User: The target is a CdiI immunity protein domain-containing protein from Alphaproteobacteria.

Target sequence: MDDLAFALTRFLSGEGTSLATANSLEVLLDAAYPEDETVQDVVVDLASYRPGGGEFLFDTPEMQRRLSRLQTYLKTKS

Starting nanobody, numbered sequentially along the chain: QVQLQESGGGSVQAGGSLKLSCAASGRSLSDYAVGWFRQAPGQDREFVATITRYGRTLYADSVKGRFTISRDNAKNTGYLQMNSLKPEDTAVYYCAAGERAALRFEEDVDYWGQGTQVTVSS

Structure prediction before any mutation:
Amino acid sequence: MDDLAFALTRFLSGEGTSLATANSLEVLLDAAYPEDETVQDVVVDLASYRPGGGEFLFDTPEMQRRLSRLQTYLKTKS
Amino acid sequence: QVQLQESGGGSVQAGGSLKLSCAASGRSLSDYAVGWFRQAPGQDREFVATITRYGRTLYADSVKGRFTISRDNAKNTGYLQMNSLKPEDTAVYYCAAGERAALRFEEDVDYWGQGTQVTVSS
């Protein structure tokens, strides 16, 4: 099982949207796609994620939207 | 063990510019994200900017468009260019390094510098 694919699917389903899961996704994405500008933009977005949101922070629905677009992008890339 | 030493702080008039440097020793900064935080008297340390190992940047909204974070891995040094400075930018500025991809929060930071004072007069 691909750890990145598993964590991404869990976040999108709502089963794993904690800050700890987002931090794991950040690390996994950064390591897997260090030179991909599209992925790296999402890595930076994850750094501003908080499940409850906040001023200048992404809440869970917003982060799920961004990760859904990333998942589609990653499928076309491979 | 990464040791971080800031330099370049000082006093300037509002509208002025300063460039901070963060020299690293012990280990190569190329393995770490770099960040800058600041702390005014009586306030919590707040995020200013971060740059990933691969050059992506994130800024606090209060400094976006005025500050530019950069890094020079060959010189093992991070930088913060501060333009259009305001009195509210007055603070001790801390260099930060860490293994997280980006250093948005204090808990993301593994190594701190000792701080350099920036004072902006109206």

All structures and outcomes here are computed predictions, not measurements.

What happens in the first round, with R100->L and F105->Y in the binder's CDR3?

Reply: The modelled interface deteriorates. Binder R100 starts with a salt bridge to target E26, a hydrogen bond to N23 and packing there, while binder F105 rests on target R50. Leucine cannot make those polar bonds, but the variant has no reliable placement, so neither substitution can be singled out.

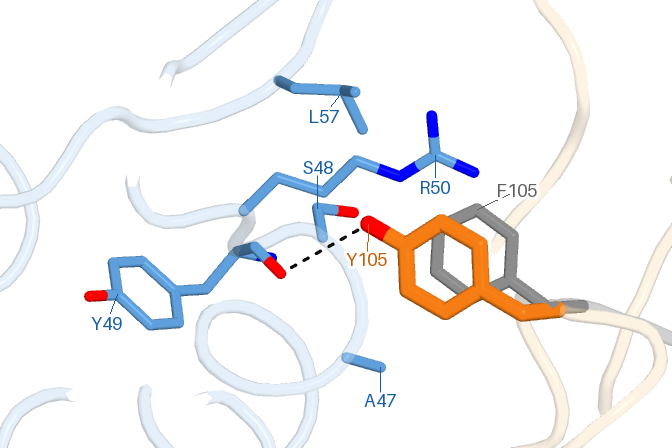
F105->Y near target A47, R50 and L57, with the old side chain gray, the new one orange and the target blue. Only one of the repeated predictions is pictured each time, with dashes for its possible hydrogen bonds; the text follows the consensus of the predictions, so the two can differ.

User: What about T52->I, Y54->L and F105->L?

Reply: The modelled interface deteriorates. In the starting design, binder T52 grazes target Q40 and V44, and the rings of Y54 and F105 lie against target P34 and R50. Losing those flat surfaces may matter, though the new contacts are uncertain.

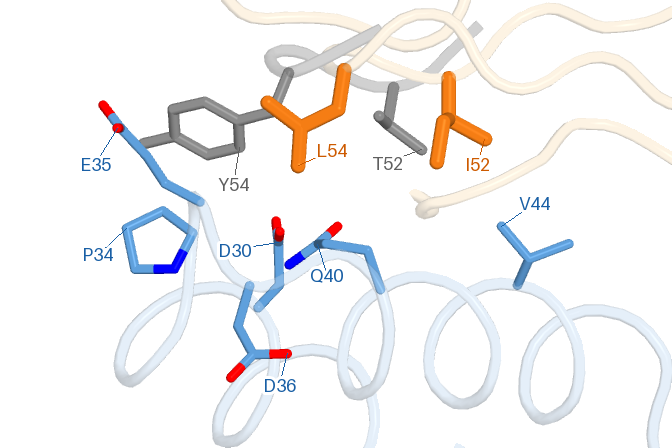
Y54->L and T52->I near target P34, Q40 and V44.

User: And R53->N with F105->E?

Reply: The modelled interface deteriorates sharply, leaving no dependable binding mode. Neutral asparagine cannot keep binder R53's salt bridge to target D30. Glutamate could in principle pair with target R50, but it gives up the ring that sits there.

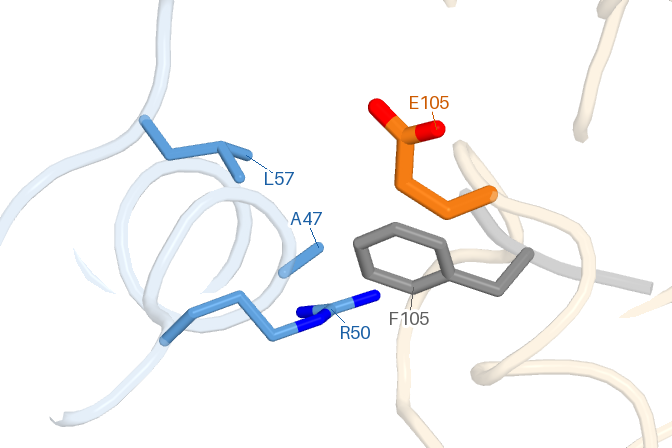
F105->E near target A47, R50 and L57.

User: How do R56->K, R100->T and F105->Y fare?

Reply: There is a large deterioration in the modelled interface, and the docking becomes unclear. Binder R56 normally lies along target E37 and Q40 and forms salt bridges with E37 and D41. Lysine keeps that charge, whereas threonine at 100 removes the one facing target E26, a plausible contributor.

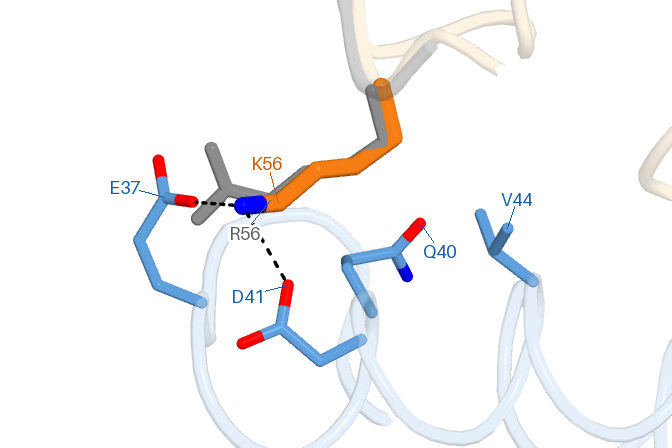
R56->K near target E37, Q40 and D41.

User: What follows from R53->V, R56->T and R104->V?

Reply: The modelled interface deteriorates greatly. These binder arginines otherwise meet target D30, the E37/D41 pair and A47, respectively. No trustworthy arrangement emerges, probably in part because short, neutral side chains cannot complement this acidic surface.

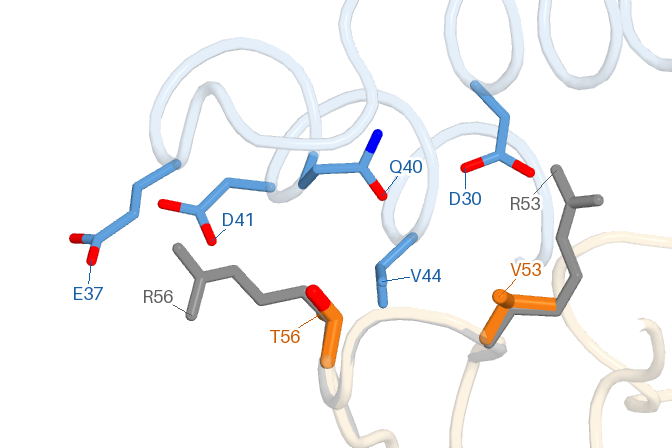
R56->T and R53->V, overlaid on the earlier pose, near target D30, E37 and D41.

User: What do Y54->R and R104->L do?

Reply: Together they make the modelled interface deteriorate. They alter the binder residues touching target P34 and A47, but with the variant's position unresolved, the contacts do not reveal why it suffers.

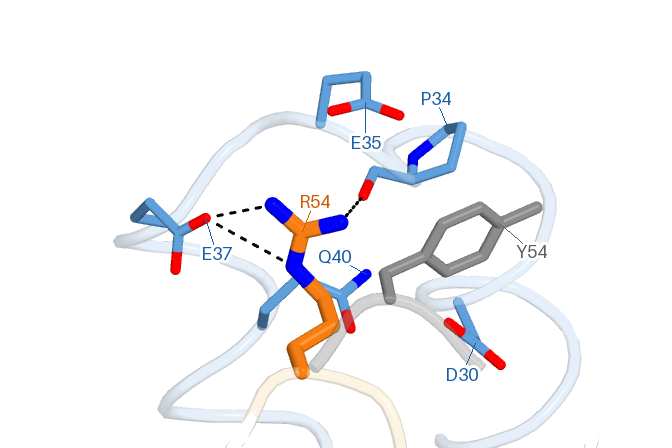
Y54->R near target D30, P34 and E35.

User: And R100->Y alone?

Reply: The modelled interface deteriorates severely and does not settle into a credible pose. Tyrosine can hydrogen-bond but cannot replace the salt bridge to target E26, suggesting that this site favors a flexible, positive side chain.

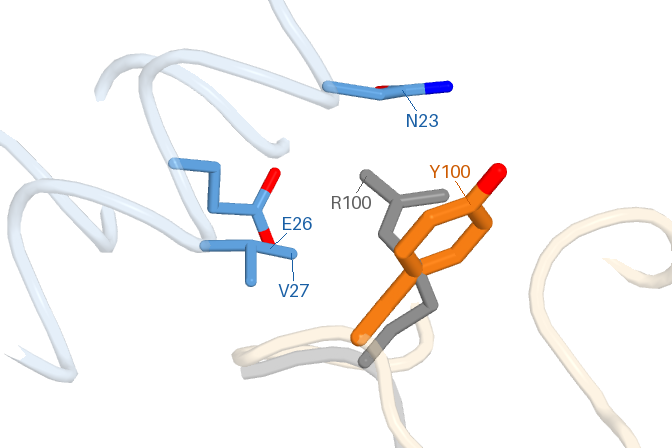
R100->Y near target N23, E26 and V27.

User: What about L58->G in CDR2?

Reply: The modelled interface deteriorates. Binder L58 covers target V44, and glycine has no side chain to do so. Lost hydrophobic contact or a looser backbone could explain it, although the resulting geometry is uncertain.

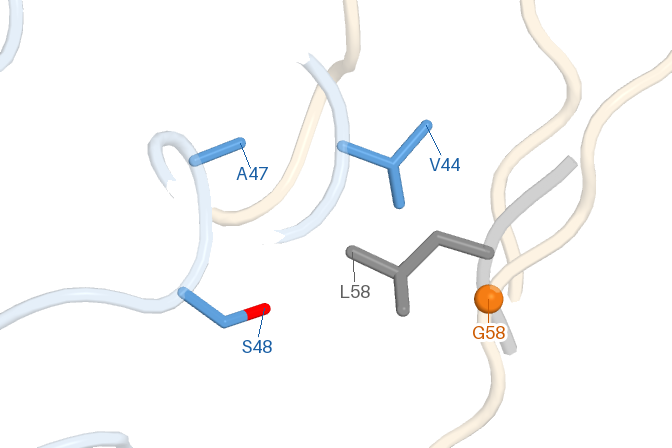
L58->G near target V44, A47 and S48.

User: How about R53->V, T57->D and F105->D?

Reply: A large deterioration of the modelled interface follows, with no clear docking. The binder loses its charged partner for target D30 and its ring against R50, and T57, which only brushes target V44, becomes acidic. Shifting toward negative charge probably suits this face poorly.

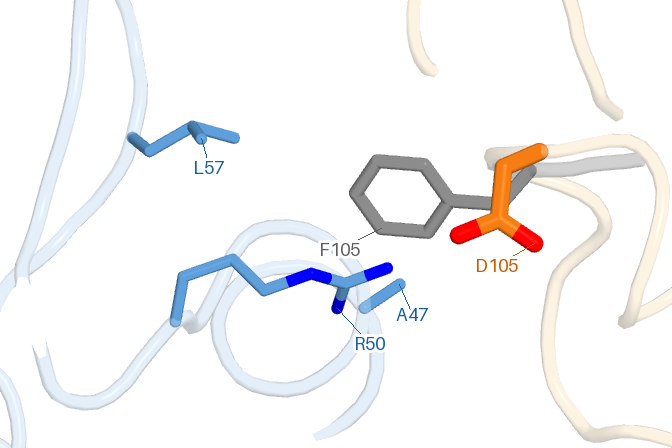
F105->D, overlaid on the earlier pose, near target R50 and L57.

User: What does R100->K do?

Reply: The modelled interface improves, and this variant replaces the starting design as the running best. Lysine preserves the salt bridge to target E26 and both the hydrogen bond and packing with N23. Binder R56 also gains a hydrogen bond to the backbone of target E37, so the benefit may be indirect.

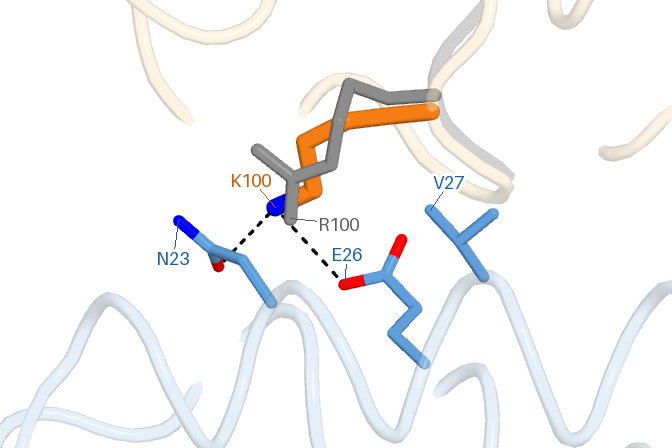
R100->K near target N23, E26 and V27.

User: Building on that, what about Y54->H, L58->T and A101->T?

Reply: The modelled interface deteriorates markedly. In the running best, binder Y54 touches target D30 and P34, L58 covers V44, and A101 nestles against E26 and D30, hydrogen-bonding to E26 through its backbone. More polar replacements may weaken this packing, but their placement is unreliable.

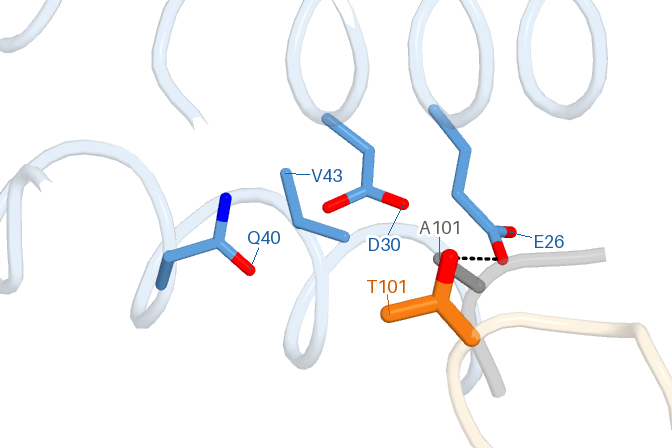
A101->T near target E26, D30 and V43.

User: And T52->V, A101->Y and E107->L?

Reply: The modelled interface deteriorates steeply, without a convincing pose. Binder T52 has only marginal contact, but leucine removes E107's salt bridge to target R50, and tyrosine may crowd the space beside target E26 and D30.

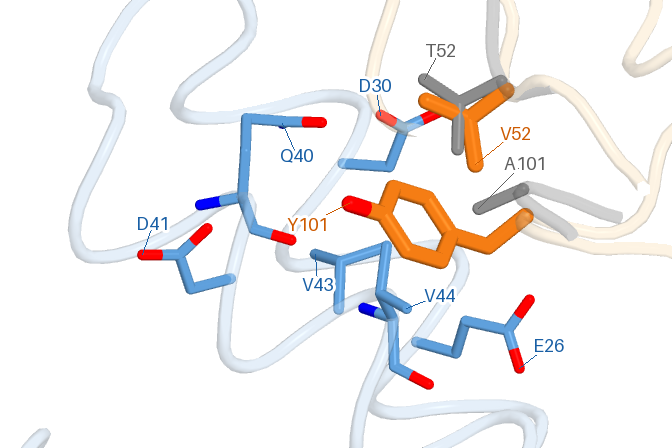
A101->Y and T52->V, overlaid on the earlier pose, near target E26, D30 and V44.

User: What comes of Y54->R, G55->L and A101->P?

Reply: The modelled interface improves greatly, and all three substitutions enter the running best. Binder P101 lacks alanine's backbone hydrogen bond to target E26 but extends its packing from E26 and D30 to V27 and V43. Binder R54 keeps target P34 and trades D30 for Q40, while position 55 still makes no consistent contact. Binder K100 gains packing on target E26 and loses its hydrogen bond to N23.

Proline's nonpolar contact and rigidity may help, though credit cannot be divided. Y54->R also appeared in a variant that deteriorated, so its companions seem to matter.

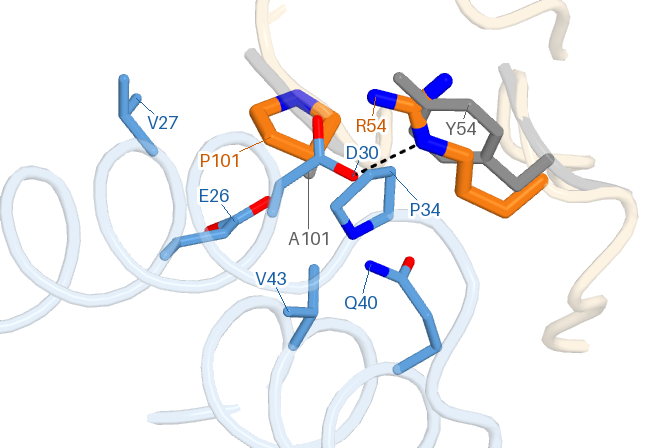
A101->P and Y54->R near target V27, P34, Q40 and V43.

User: What about R54->Y, K100->R and R104->K?

Reply: The modelled interface deteriorates relative to the running best. Binder Y54 adds contact with target D30, and R100 restores the hydrogen bond to N23 but stops packing against E26. Binder K104 leaves target A47 to hydrogen-bond with S48 and the F56 backbone, while binder A102 loses its backbone bond to target E26. The new bonds apparently do not offset the losses.

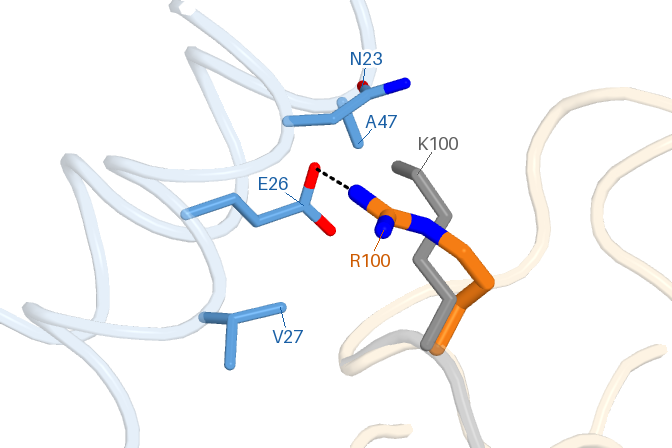
K100->R near target N23, E26 and V27.

User: And F105->D by itself?

Reply: The modelled interface deteriorates dramatically. Aspartate forms a salt bridge with target R50 but surrenders phenylalanine's packing against R50 and L57. Binder R104 ends up near the like-charged target R50, and binder R56 loses its packing on Q40, though binder R54 gains a hydrogen bond to the P34 backbone. The ring appears more valuable here than an ion pair.

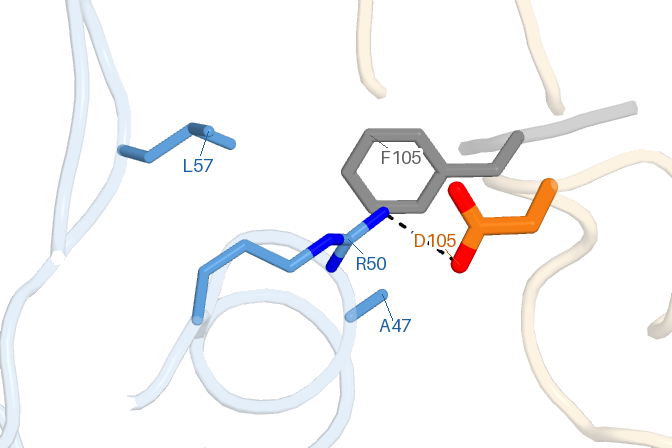
F105->D near target A47, R50 and L57.

User: What happens with K100->R and A102->V?

Reply: The modelled interface improves, and both substitutions join the running best. Binder V102 retains the backbone hydrogen bond to target E26 and adds packing against E26, V43, V44 and A47, although binder P101 lets go of V43. Binder R100 keeps the E26 salt bridge and hydrogen-bonds to the N23 backbone. Binder R54 gains a salt bridge to target E35 and a hydrogen bond to the P34 backbone. Valine filling a hydrophobic patch is a likely explanation, but it is never tested alone.

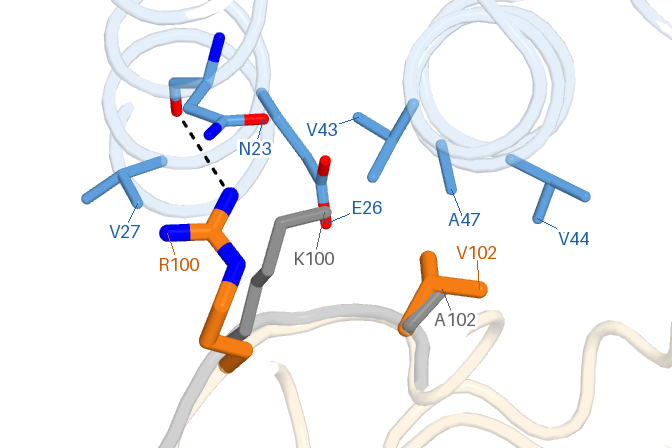
K100->R and A102->V near target N23, E26, V43, V44 and A47.

User: Which design is best overall?

Reply: That one, carrying Y54->R, G55->L, A101->P and A102->V, with arginine back at 100. Its modelled interface is confidently predicted and greatly improved over the start.

Final sequence: QVQLQESGGGSVQAGGSLKLSCAASGRSLSDYAVGWFRQAPGQDREFVATITRRLRTLYADSVKGRFTISRDNAKNTGYLQMNSLKPEDTAVYYCAAGERPVLRFEEDVDYWGQGTQVTVSS

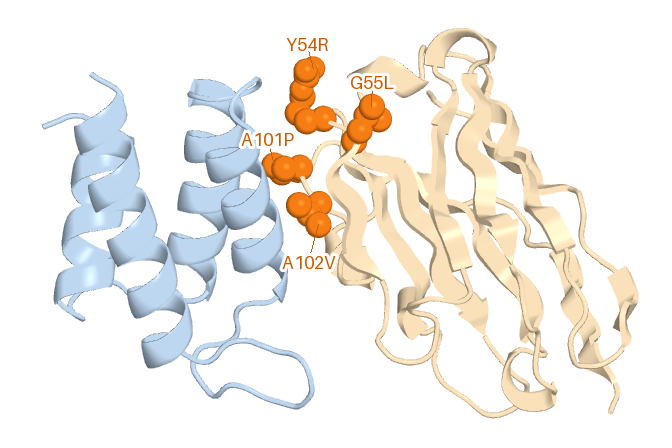
The final complex, with the target pale blue, the binder pale orange and side chains differing from the start as orange spheres.

User: What does this target want from a binder?

Reply: The predictions favor positive charges around a compact nonpolar center. Binder R53, R54 and R56 pair with target D30, E35 and D41, and arginine or lysine at 100 meets target E26. Binder P101, V102 and L58 cover the helical surface around target V27, V43, V44 and A47. At the far edge, binder F105 and E107 engage target R50, with binder R104 on target A47 and binder D61 against target F56.

The clearest things to avoid, each tested alone, are tyrosine at 100, glycine at 58 and aspartate at 105. Combined substitutions also caution, less firmly, against neutralizing binder R53, R56 or E107, or placing a bulky or polar side chain at 101.